Q: The target is phosphorylated carbohydrates phosphatase from Actinomycetaceae, possibly one domain of it: MSLPWGILFDMDGTLTDTEKLWFQAETEVLGELGRPWRAGDEMDIIGLNLIDAATHLATMLEIDIEPAELGWMLTERVAAIGREQGMPWRPGAYEILELVARLGIPSALVTASHMAFAQLALEQAPAGTLEVAVTGDQTLIGKPDPEPYLMGIERLGVPAERTLAFEDSVHGLTSALAAGCVTVGVPLKVDISGVDGAILIDSLADVDEAFLRAVMP

The starting minibinder is: MTPEEERKMFREFLKVVKEFFPKEDELIIFKLALNFAFYVASGIEKGKIYSEEEYKEFLSDEIKRRGIDISEEEVEEYIDKMIEVAEKYL

The predicted pose of the binder on its target:
């Protein structure tokens, strides 16, 4: 069985466990606006995109700010936090990137996060990995639409049926499958067992060369 | 540029995007402004020259993909205004 010709990685929840950085960013920005939130308030925005979350926060906390402006402030803050603290790589994430580089397989980052934040993962990744990035500021539709993965495939210059995608979410798996990628799910917080066509693994630490060959048709 | 100046610049971007894409929803308007800010912020931070051509390619592809009813003349005017905003803060 041959190796994949290219590999696409989701960032948030897949390569990195970044939820705590977002929570910190939200706490800091709201505090600076004089509208600190209380423990439990974060539950009100779980699962919302950034603009819907910013809209909810501005309304709930009676902040006189455009939701998009608040969204920008949150984006700037999470990037600053990631720069200070480093990106929180999931177990096996750094090692799979090293493996991919050793095997000479081109790789891409495909993330809903803004480049200002995603850039930190690109900078901290092993040399020769994540040569291509598709970030949330480069797409209009986003996951679960195949758009982000189709862009990643095109930029890597490989056929979709010879690419392998790693994701942790229903929306991300749906996006990669719709783009025609061979798709591996690595759950973190969400039950992804119901996504037809995805290959499920417990951890990126379980990935070796034999696995990469076995999952490709 | 200070965080306050960045916020002010972004607010002005949003105003221009809403003027030229009034039928698009808030998420699309935010992403259009964010996409333009990507090139400006990258250029400021790293000293890179912003490429108007790179933004034009992205915008043209998205206009076609989404079927946005906007003329080429309106697109050129939109880009000129976005650049004018950016230059106030550079």
């Amino acid at each position: 069985m041959s190796l994949p010709w290219g590999i696409l990685f989701d960032m948030d929840g897949t390569l990195t466990d970044t939820e705590k950085l977002w929570f910190q960013a939200e706490t800091e920005v709201l505090g600076e606006l004089g509208r600190p939130w209380r423990a439990g308030d974060e539950m009100d925005i779980i699962g919302l995109n950034l603009i819907d979350a910013a809209t909810h926060l501005a309304t709930m906390l009676e902040i006189d700010i455009e939701p998009a402006e608040l969204g920008w402030m949150l984006t700037e803050r999470v990037a600053a936090i990631g720069r200070e603290q480093g990106m929180p790589w999931r177990p096996g994430a750094y090692e799979i990137l090293e493996l991919v580089a050793r095997l000479g397989i081109p790789s891409a980052l495909v993330t809903a996060s803004h480049m200002a934040f995603a850039q930190l993962a690109l900078e901290q990744a092993p040399a020769g990995t994540l040569e291509v990035a598709v970030t949330g500021d480069q797409t209009l539709i986003g996951k679960p639409d195949p758009e982000p993965y189709l862009m990643g495939i095109e930029r890597l210059g490989v056929p979709a049926e010879r690419t392998l995608a790693f994701e942790d979410s229903v929306h991300g798996l749906t996006s990669a499958l719709a783009a025609g990628c061979v798709t591996v799910g690595v759950p973190l917080k969400v039950d992804i067992s119901g996504v037809d066509g995805a290959i499920l693994i417990d951890s990126l630490a379980d990935v070796d060369e034999a696995f990469l060959r076995a999952v490709m048709p | 540029m200070t965080p306050e100046e960045e916020r002010k610049m972004f607010r002005e971007f949003l105003k221009v995007v809403k003027e030229f894409f009034p039928k698009e929803d808030e998420l699309i308007i935010f992403k259009l402004a964010l996409n333009f800010a990507f090139y400006v912020a990258s250029g400021i931070e790293k000293g890179k020259i912003y490429s108007e051509e790179e933004y034009k390619e992205f915008l043209s592809d998205e206009i076609k993909r989404r079927g946005i009813d906007i003329s080429e003349e309106e697109v050129e005017e939109y880009i000129d205004k976005m650049i004018e905003v950016a230059e106030k803060y550079l």

A: All structures and binding effects here come from computation, not measurement.

Q: Is the binder swap Glu62Lys, in helix 3, predicted to weaken binding?

A: No, comparable binding is predicted. Lysine removes a like-charge pairing with the target's Glu147 and still rests on its Leu140, but small packing contacts vanish elsewhere. The starting sequence remains the working design.

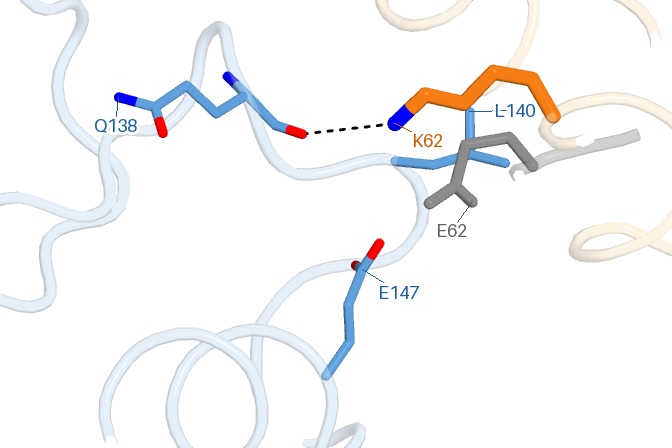
Glu62Lys near target Gln138, Leu140 and Glu147, with the old side chain gray, the new one orange and target residues blue. Each close-up shows one of several predicted models, with close polar atoms joined by dashes; the text goes by what most predictions agree on, which may be fewer bonds.

Q: True or false: Lys18Tyr, Lys46His and Phe58Tyr, one in each helix, together weaken predicted binding.

A: True, so they are dropped. Lys18 forms a salt bridge with target Glu66, Lys46 grazes target Gln119, and Phe58 lies against target Gln138 and Leu140. The mutant has no reliable pose. Tyrosine cannot keep the salt bridge, though no swap can be singled out.

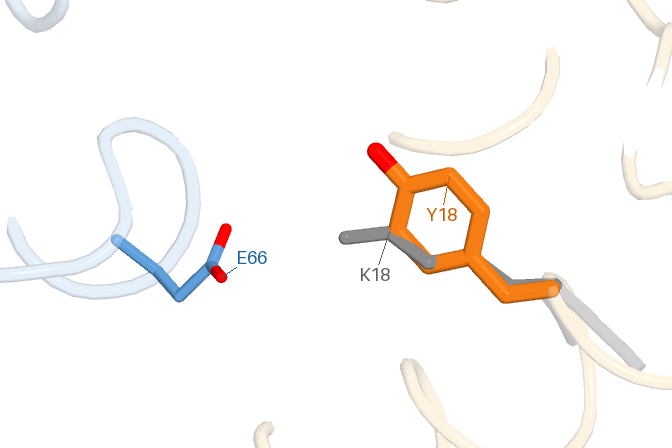
Lys18Tyr beside target Glu66, with the mutant overlaid on the earlier pose.

Q: Up, down or flat: where do Leu14Gln, Ala37Val and Lys46Arg send predicted binding?

A: Down, with no dependable placement, and none is kept. Leu14 in helix 1 rests on target Ala68, and Ala37 in helix 2 on target Trp72. Added polarity at the first or bulk at the second could be responsible, and Arg46 may contribute.

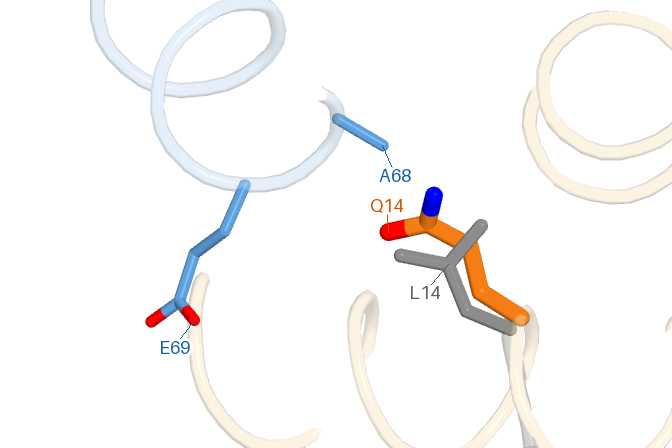
Leu14Gln near target Ala68 and Glu69, with the mutant overlaid on the earlier pose.

Q: Might Leu14Arg alone be expected to bind more poorly?

A: Yes, poorer binding is expected, and the pose is uncertain. Despite the target glutamates nearby, the spot against Ala68 seems to suit a compact nonpolar side chain over a long charged one. Leu14 stays.

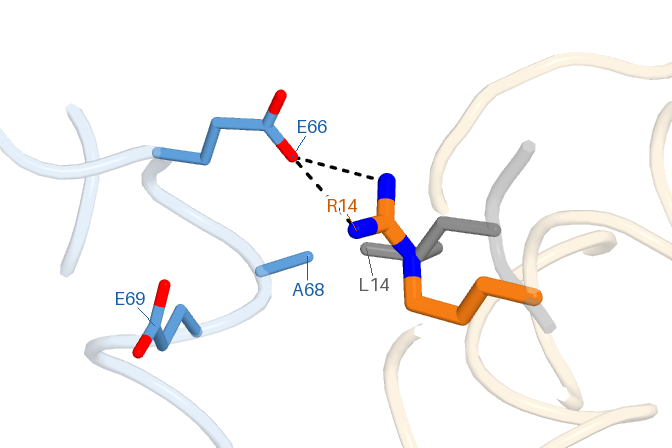
Leu14Arg near target Glu66, Ala68 and Glu69.

Q: True or false: Glu62Ala changes predicted binding very little.

A: True. Alanine gives up both the packing on target Leu140 and the repulsion from Glu147, which may offset each other. Elsewhere, binder Arg7 gains contact with target Trp72, while binder Lys31 loses a hydrogen bond to target Thr139. The swap is not kept.

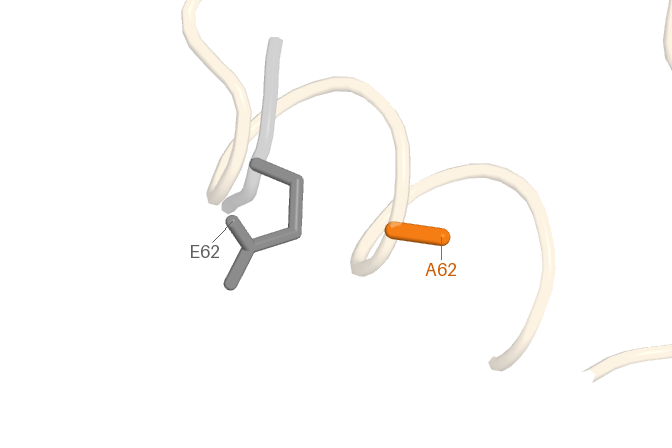
Glu62Ala, with the old binder overlaid on the new pose and no target residue close enough to draw.

Q: Is the Lys18Arg mutant predicted to bind less well than the working design?

A: No, better binding is predicted, and this becomes the working design. The salt bridge to target Glu66 persists, and arginine's broad charged tip may hold it better. The contacts don't fully explain the gain, since binder Arg7 loses its bridge to target Glu69.

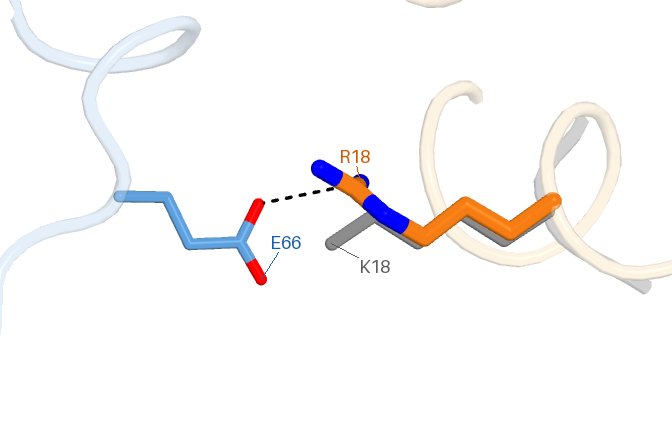
Lys18Arg beside target Glu66.

Q: True or false: Arg7Leu, in helix 1, makes a weaker predicted binder.

A: False, it is predicted to make a stronger one and is carried forward. Arg7 now touches only target Met73, whereas leucine settles against Glu69 and Trp72. Covering the tryptophan with a hydrophobic side chain is probably worth more than an unpaired charge.

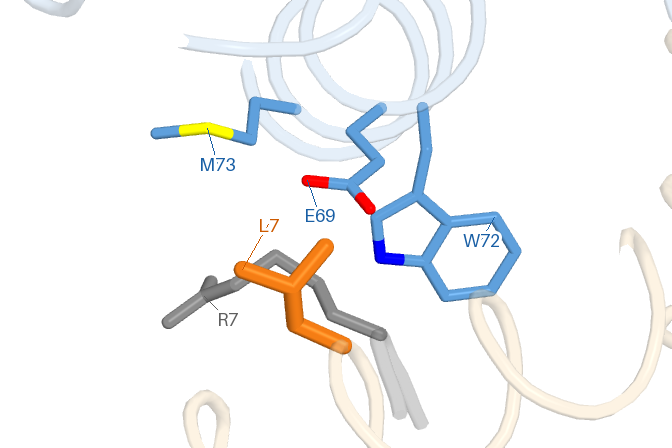
Arg7Leu among target Glu69, Trp72 and Met73.

Q: Up, down or flat for predicted binding with Arg18Met, Leu27Val and Glu62Ala?

A: Sharply down, with no credible pose, so all are discarded. Methionine cannot pair with target Glu66, and valine shortens a helix 2 side chain that reaches target Asn49 and Ile51. Alanine forfeits Glu62's contacts with target Leu140. That swap was neutral earlier, making the others likelier suspects.

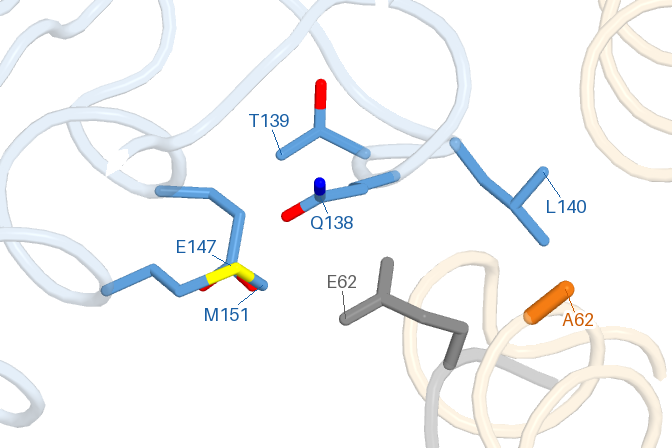
Glu62Ala near target Gln138, Thr139, Leu140 and Glu147, with the mutant overlaid on the earlier pose.

Q: Might Glu6Ser, Phe38Trp and Arg66Gln together be expected to bind more poorly?

A: No, they are expected to bind better, and all join the working design as the pose shifts. In helix 1, serine replaces a repulsion from target Glu76 with hydrogen bonds to Glu76 and Trp72. In helix 2, Phe38 touches target Met115, while the larger tryptophan spans Trp72, Ala79 and Ala116 and hydrogen-bonds to Gln119. In helix 3, Gln66 gives up arginine's packing on target Leu140 and Ile141. The first two look helpful, but the credit cannot be divided.

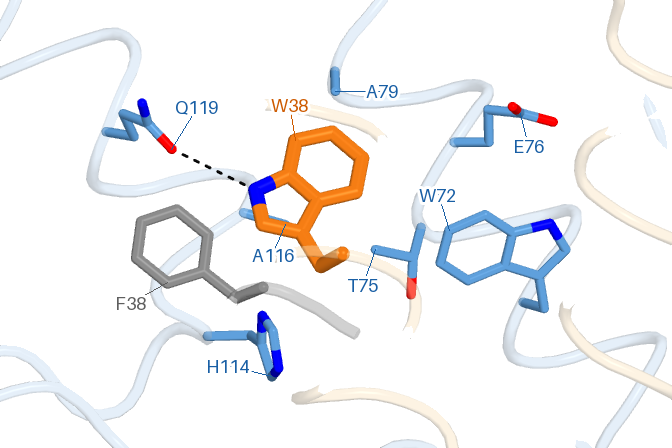
Phe38Trp among target Trp72, Ala79, Ala116 and Gln119.

Q: True or false: Leu7Met, Phe10Met and Trp38Leu change predicted binding very little.

A: False, it deteriorates greatly, and they are rejected. All three original residues press on target Trp72. The mutant docks differently, with Met7 on target Asn49, and Met10 and Leu38 around Ile51. Hydrophobicity alone seems insufficient, and the shapes of these side chains probably matter.

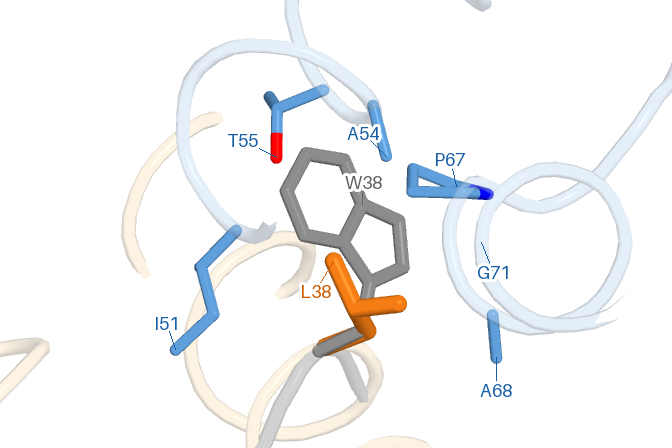
Trp38Leu near target Ile51, Ala54, Pro67 and Ala68, with the old binder overlaid on the new pose.

Q: Is Arg65Leu, in helix 3, predicted to weaken binding?

A: No, comparable binding is predicted. Either side chain leans on target Gln138, so the charge appears dispensable. The working design keeps arginine.

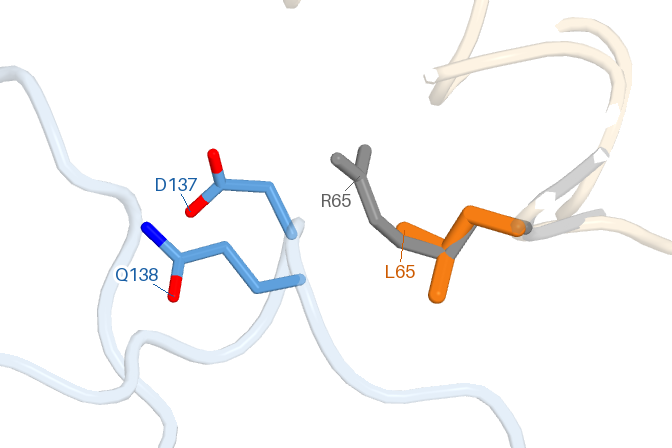
Arg65Leu beside target Asp137 and Gln138.

Q: True or false: Leu14Val, Phe30Tyr and Ala37Thr weaken predicted binding.

A: True, severely, leaving no trustworthy pose, and none is retained. Phe30 in helix 2 nestles among target Leu50, Ile51, Ala68 and Gly71, where a hydroxyl may be unwelcome. Valine may fall short of Ala68, and threonine may crowd Trp72. Their separate effects are unknown.

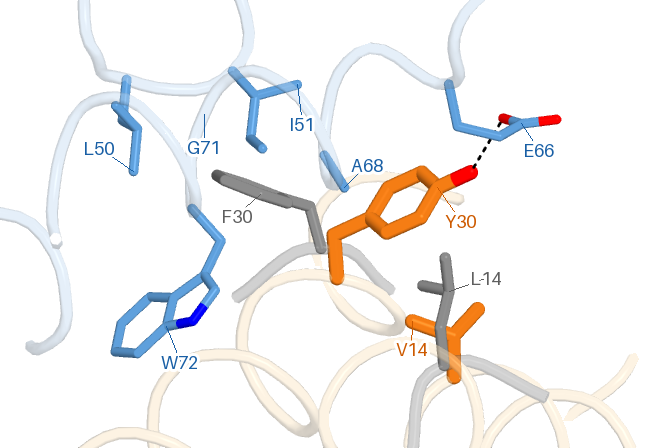
Phe30Tyr and Leu14Val near target Leu50, Ile51, Ala68 and Gly71.

Q: Up, down or flat for predicted binding with Arg11Glu, Leu27Tyr and Asn35Gln?

A: Far down, without a settled pose, so these go too. Arg11 in helix 1 bridges to target Glu69, which a glutamate would presumably repel. Tyrosine adds bulk where Leu27 meets target Ile51, and glutamine lengthens the helix 2 side chain that hydrogen-bonds to target His114. Any could contribute.

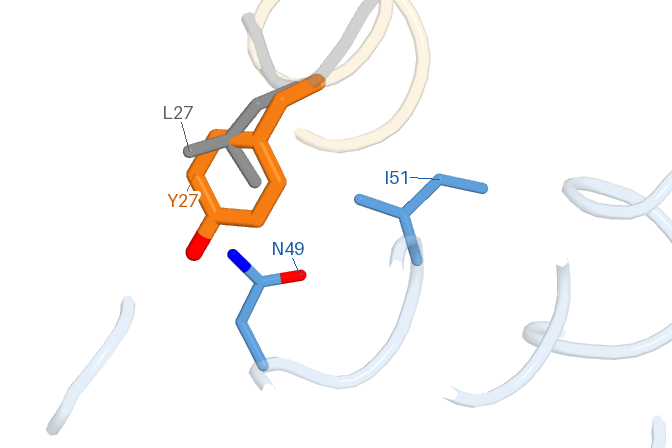
Leu27Tyr near target Asn49 and Ile51, with the mutant overlaid on the earlier pose.

Q: Might Trp38Glu be expected to bind more poorly?

A: Yes, much poorer binding is expected, with no convincing pose. Glutamate puts a charge where a broad ring covers target Trp72, Ala79 and Ala116. This lone swap suggests that position 38 is an anchor needing nonpolar bulk. Trp38 stays.

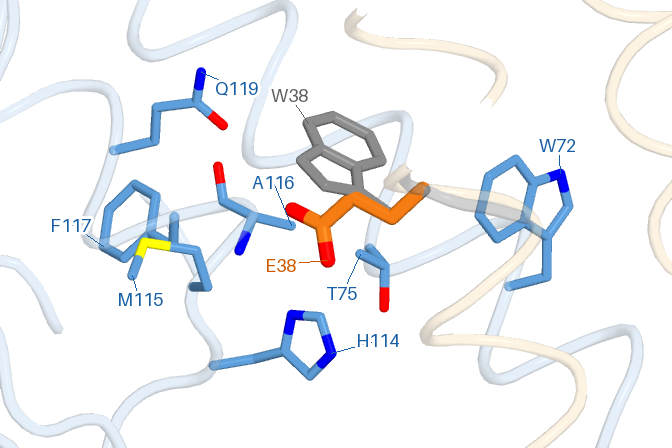
Trp38Glu near target Trp72, Ala116 and Gln119, with the mutant overlaid on the earlier pose.

Q: True or false: Ala41Lys, Lys56Arg and Glu62Gln change predicted binding very little.

A: False, it improves, and all enter the working design. Ala41 in helix 2 hardly reaches target Trp72, whereas lysine lays its chain along that ring and forms a salt bridge with Glu76. Position 56 makes no lasting contact either way, and Gln62 only brushes target Asp137. Lys41 is the plausible source, though it is not tested alone.

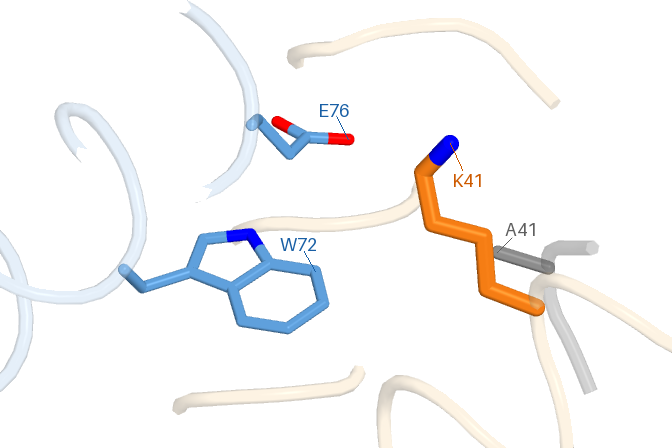
Ala41Lys beside target Trp72 and Glu76.

Q: On this working design, is Arg65Leu predicted to weaken binding?

A: No, comparable binding is predicted again. Arginine now hydrogen-bonds to the backbone of target Gln138 but sits near the positive Arg155. Leucine sheds both interactions and packs against Gln138 and Leu140, apparently an even trade. It is not adopted.

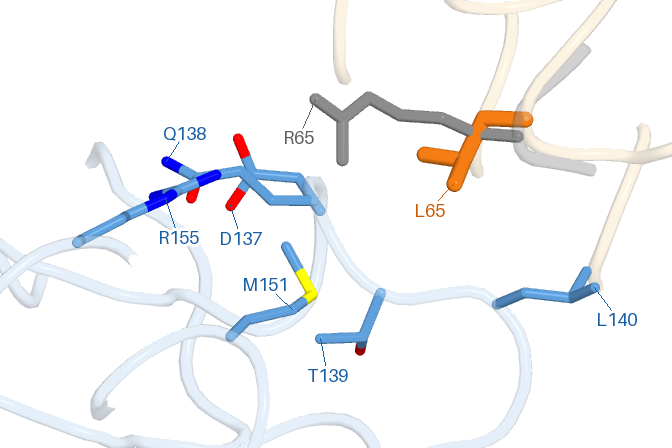
Arg65Leu near target Gln138, Leu140 and Arg155.

Q: True or false: Leu14Tyr, Phe30Trp and Lys46Tyr make a weaker predicted binder.

A: True, and they are set aside. Tyr14 still meets target Ala68. Trp30 keeps phenylalanine's partners and adds a hydrogen bond to Ala68's backbone. Tyr46 packs on target Gln119 and hydrogen-bonds to Arg83. These contacts don't explain the decline, although larger rings might strain the fit.

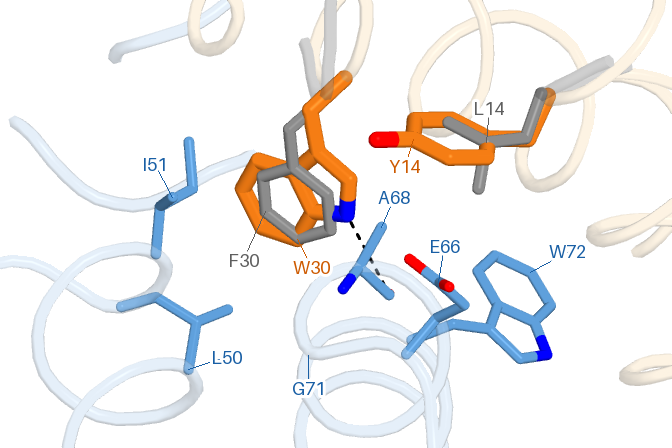
Phe30Trp and Leu14Tyr near target Leu50, Ile51, Ala68 and Gly71.

Q: Which design comes out best overall?

A: The one carrying Glu6Ser, Arg7Leu, Lys18Arg, Phe38Trp, Ala41Lys, Lys56Arg, Glu62Gln and Arg66Gln. It has a confidently modelled interface and is predicted to bind far better than the start.

Its sequence is: MTPEESLKMFREFLKVVREFFPKEDELIIFKLALNFAWYVKSGIEKGKIYSEEEYREFLSDQIKRQGIDISEEEVEEYIDKMIEVAEKYL

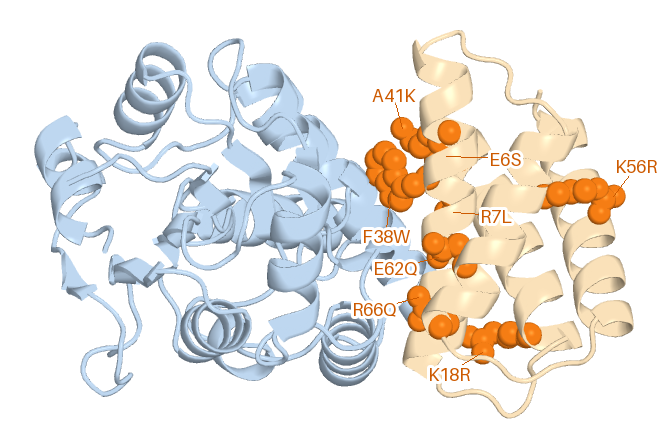
The final complex, with the target pale blue, the binder pale orange and side chains that differ from the start as orange spheres.

Q: What does this target want from a binder?

A: The predictions favor nonpolar cover around the target's Trp72, supplied by binder Leu7, Phe10, Leu34, a small Ala37 and the large ring of Trp38. Next to it, Leu14, Leu27 and Phe30 fit the target patch formed by Leu50, Ile51, Ala68 and Gly71.

They also favor positive partners for the target's glutamates: Arg18 for Glu66, Arg11 for Glu69 and Lys41 for Glu76. Binder Ser6 hydrogen-bonds to Trp72 and Glu76, and Asn35 to His114. Binder positions 62 and 65 tolerate varied side chains.

The clearest things to avoid are arginine at 14 and glutamate at 38. Combined swaps also argue, less firmly, against acids facing the target's glutamates and against resizing the side chains at 14, 27, 30 and 37.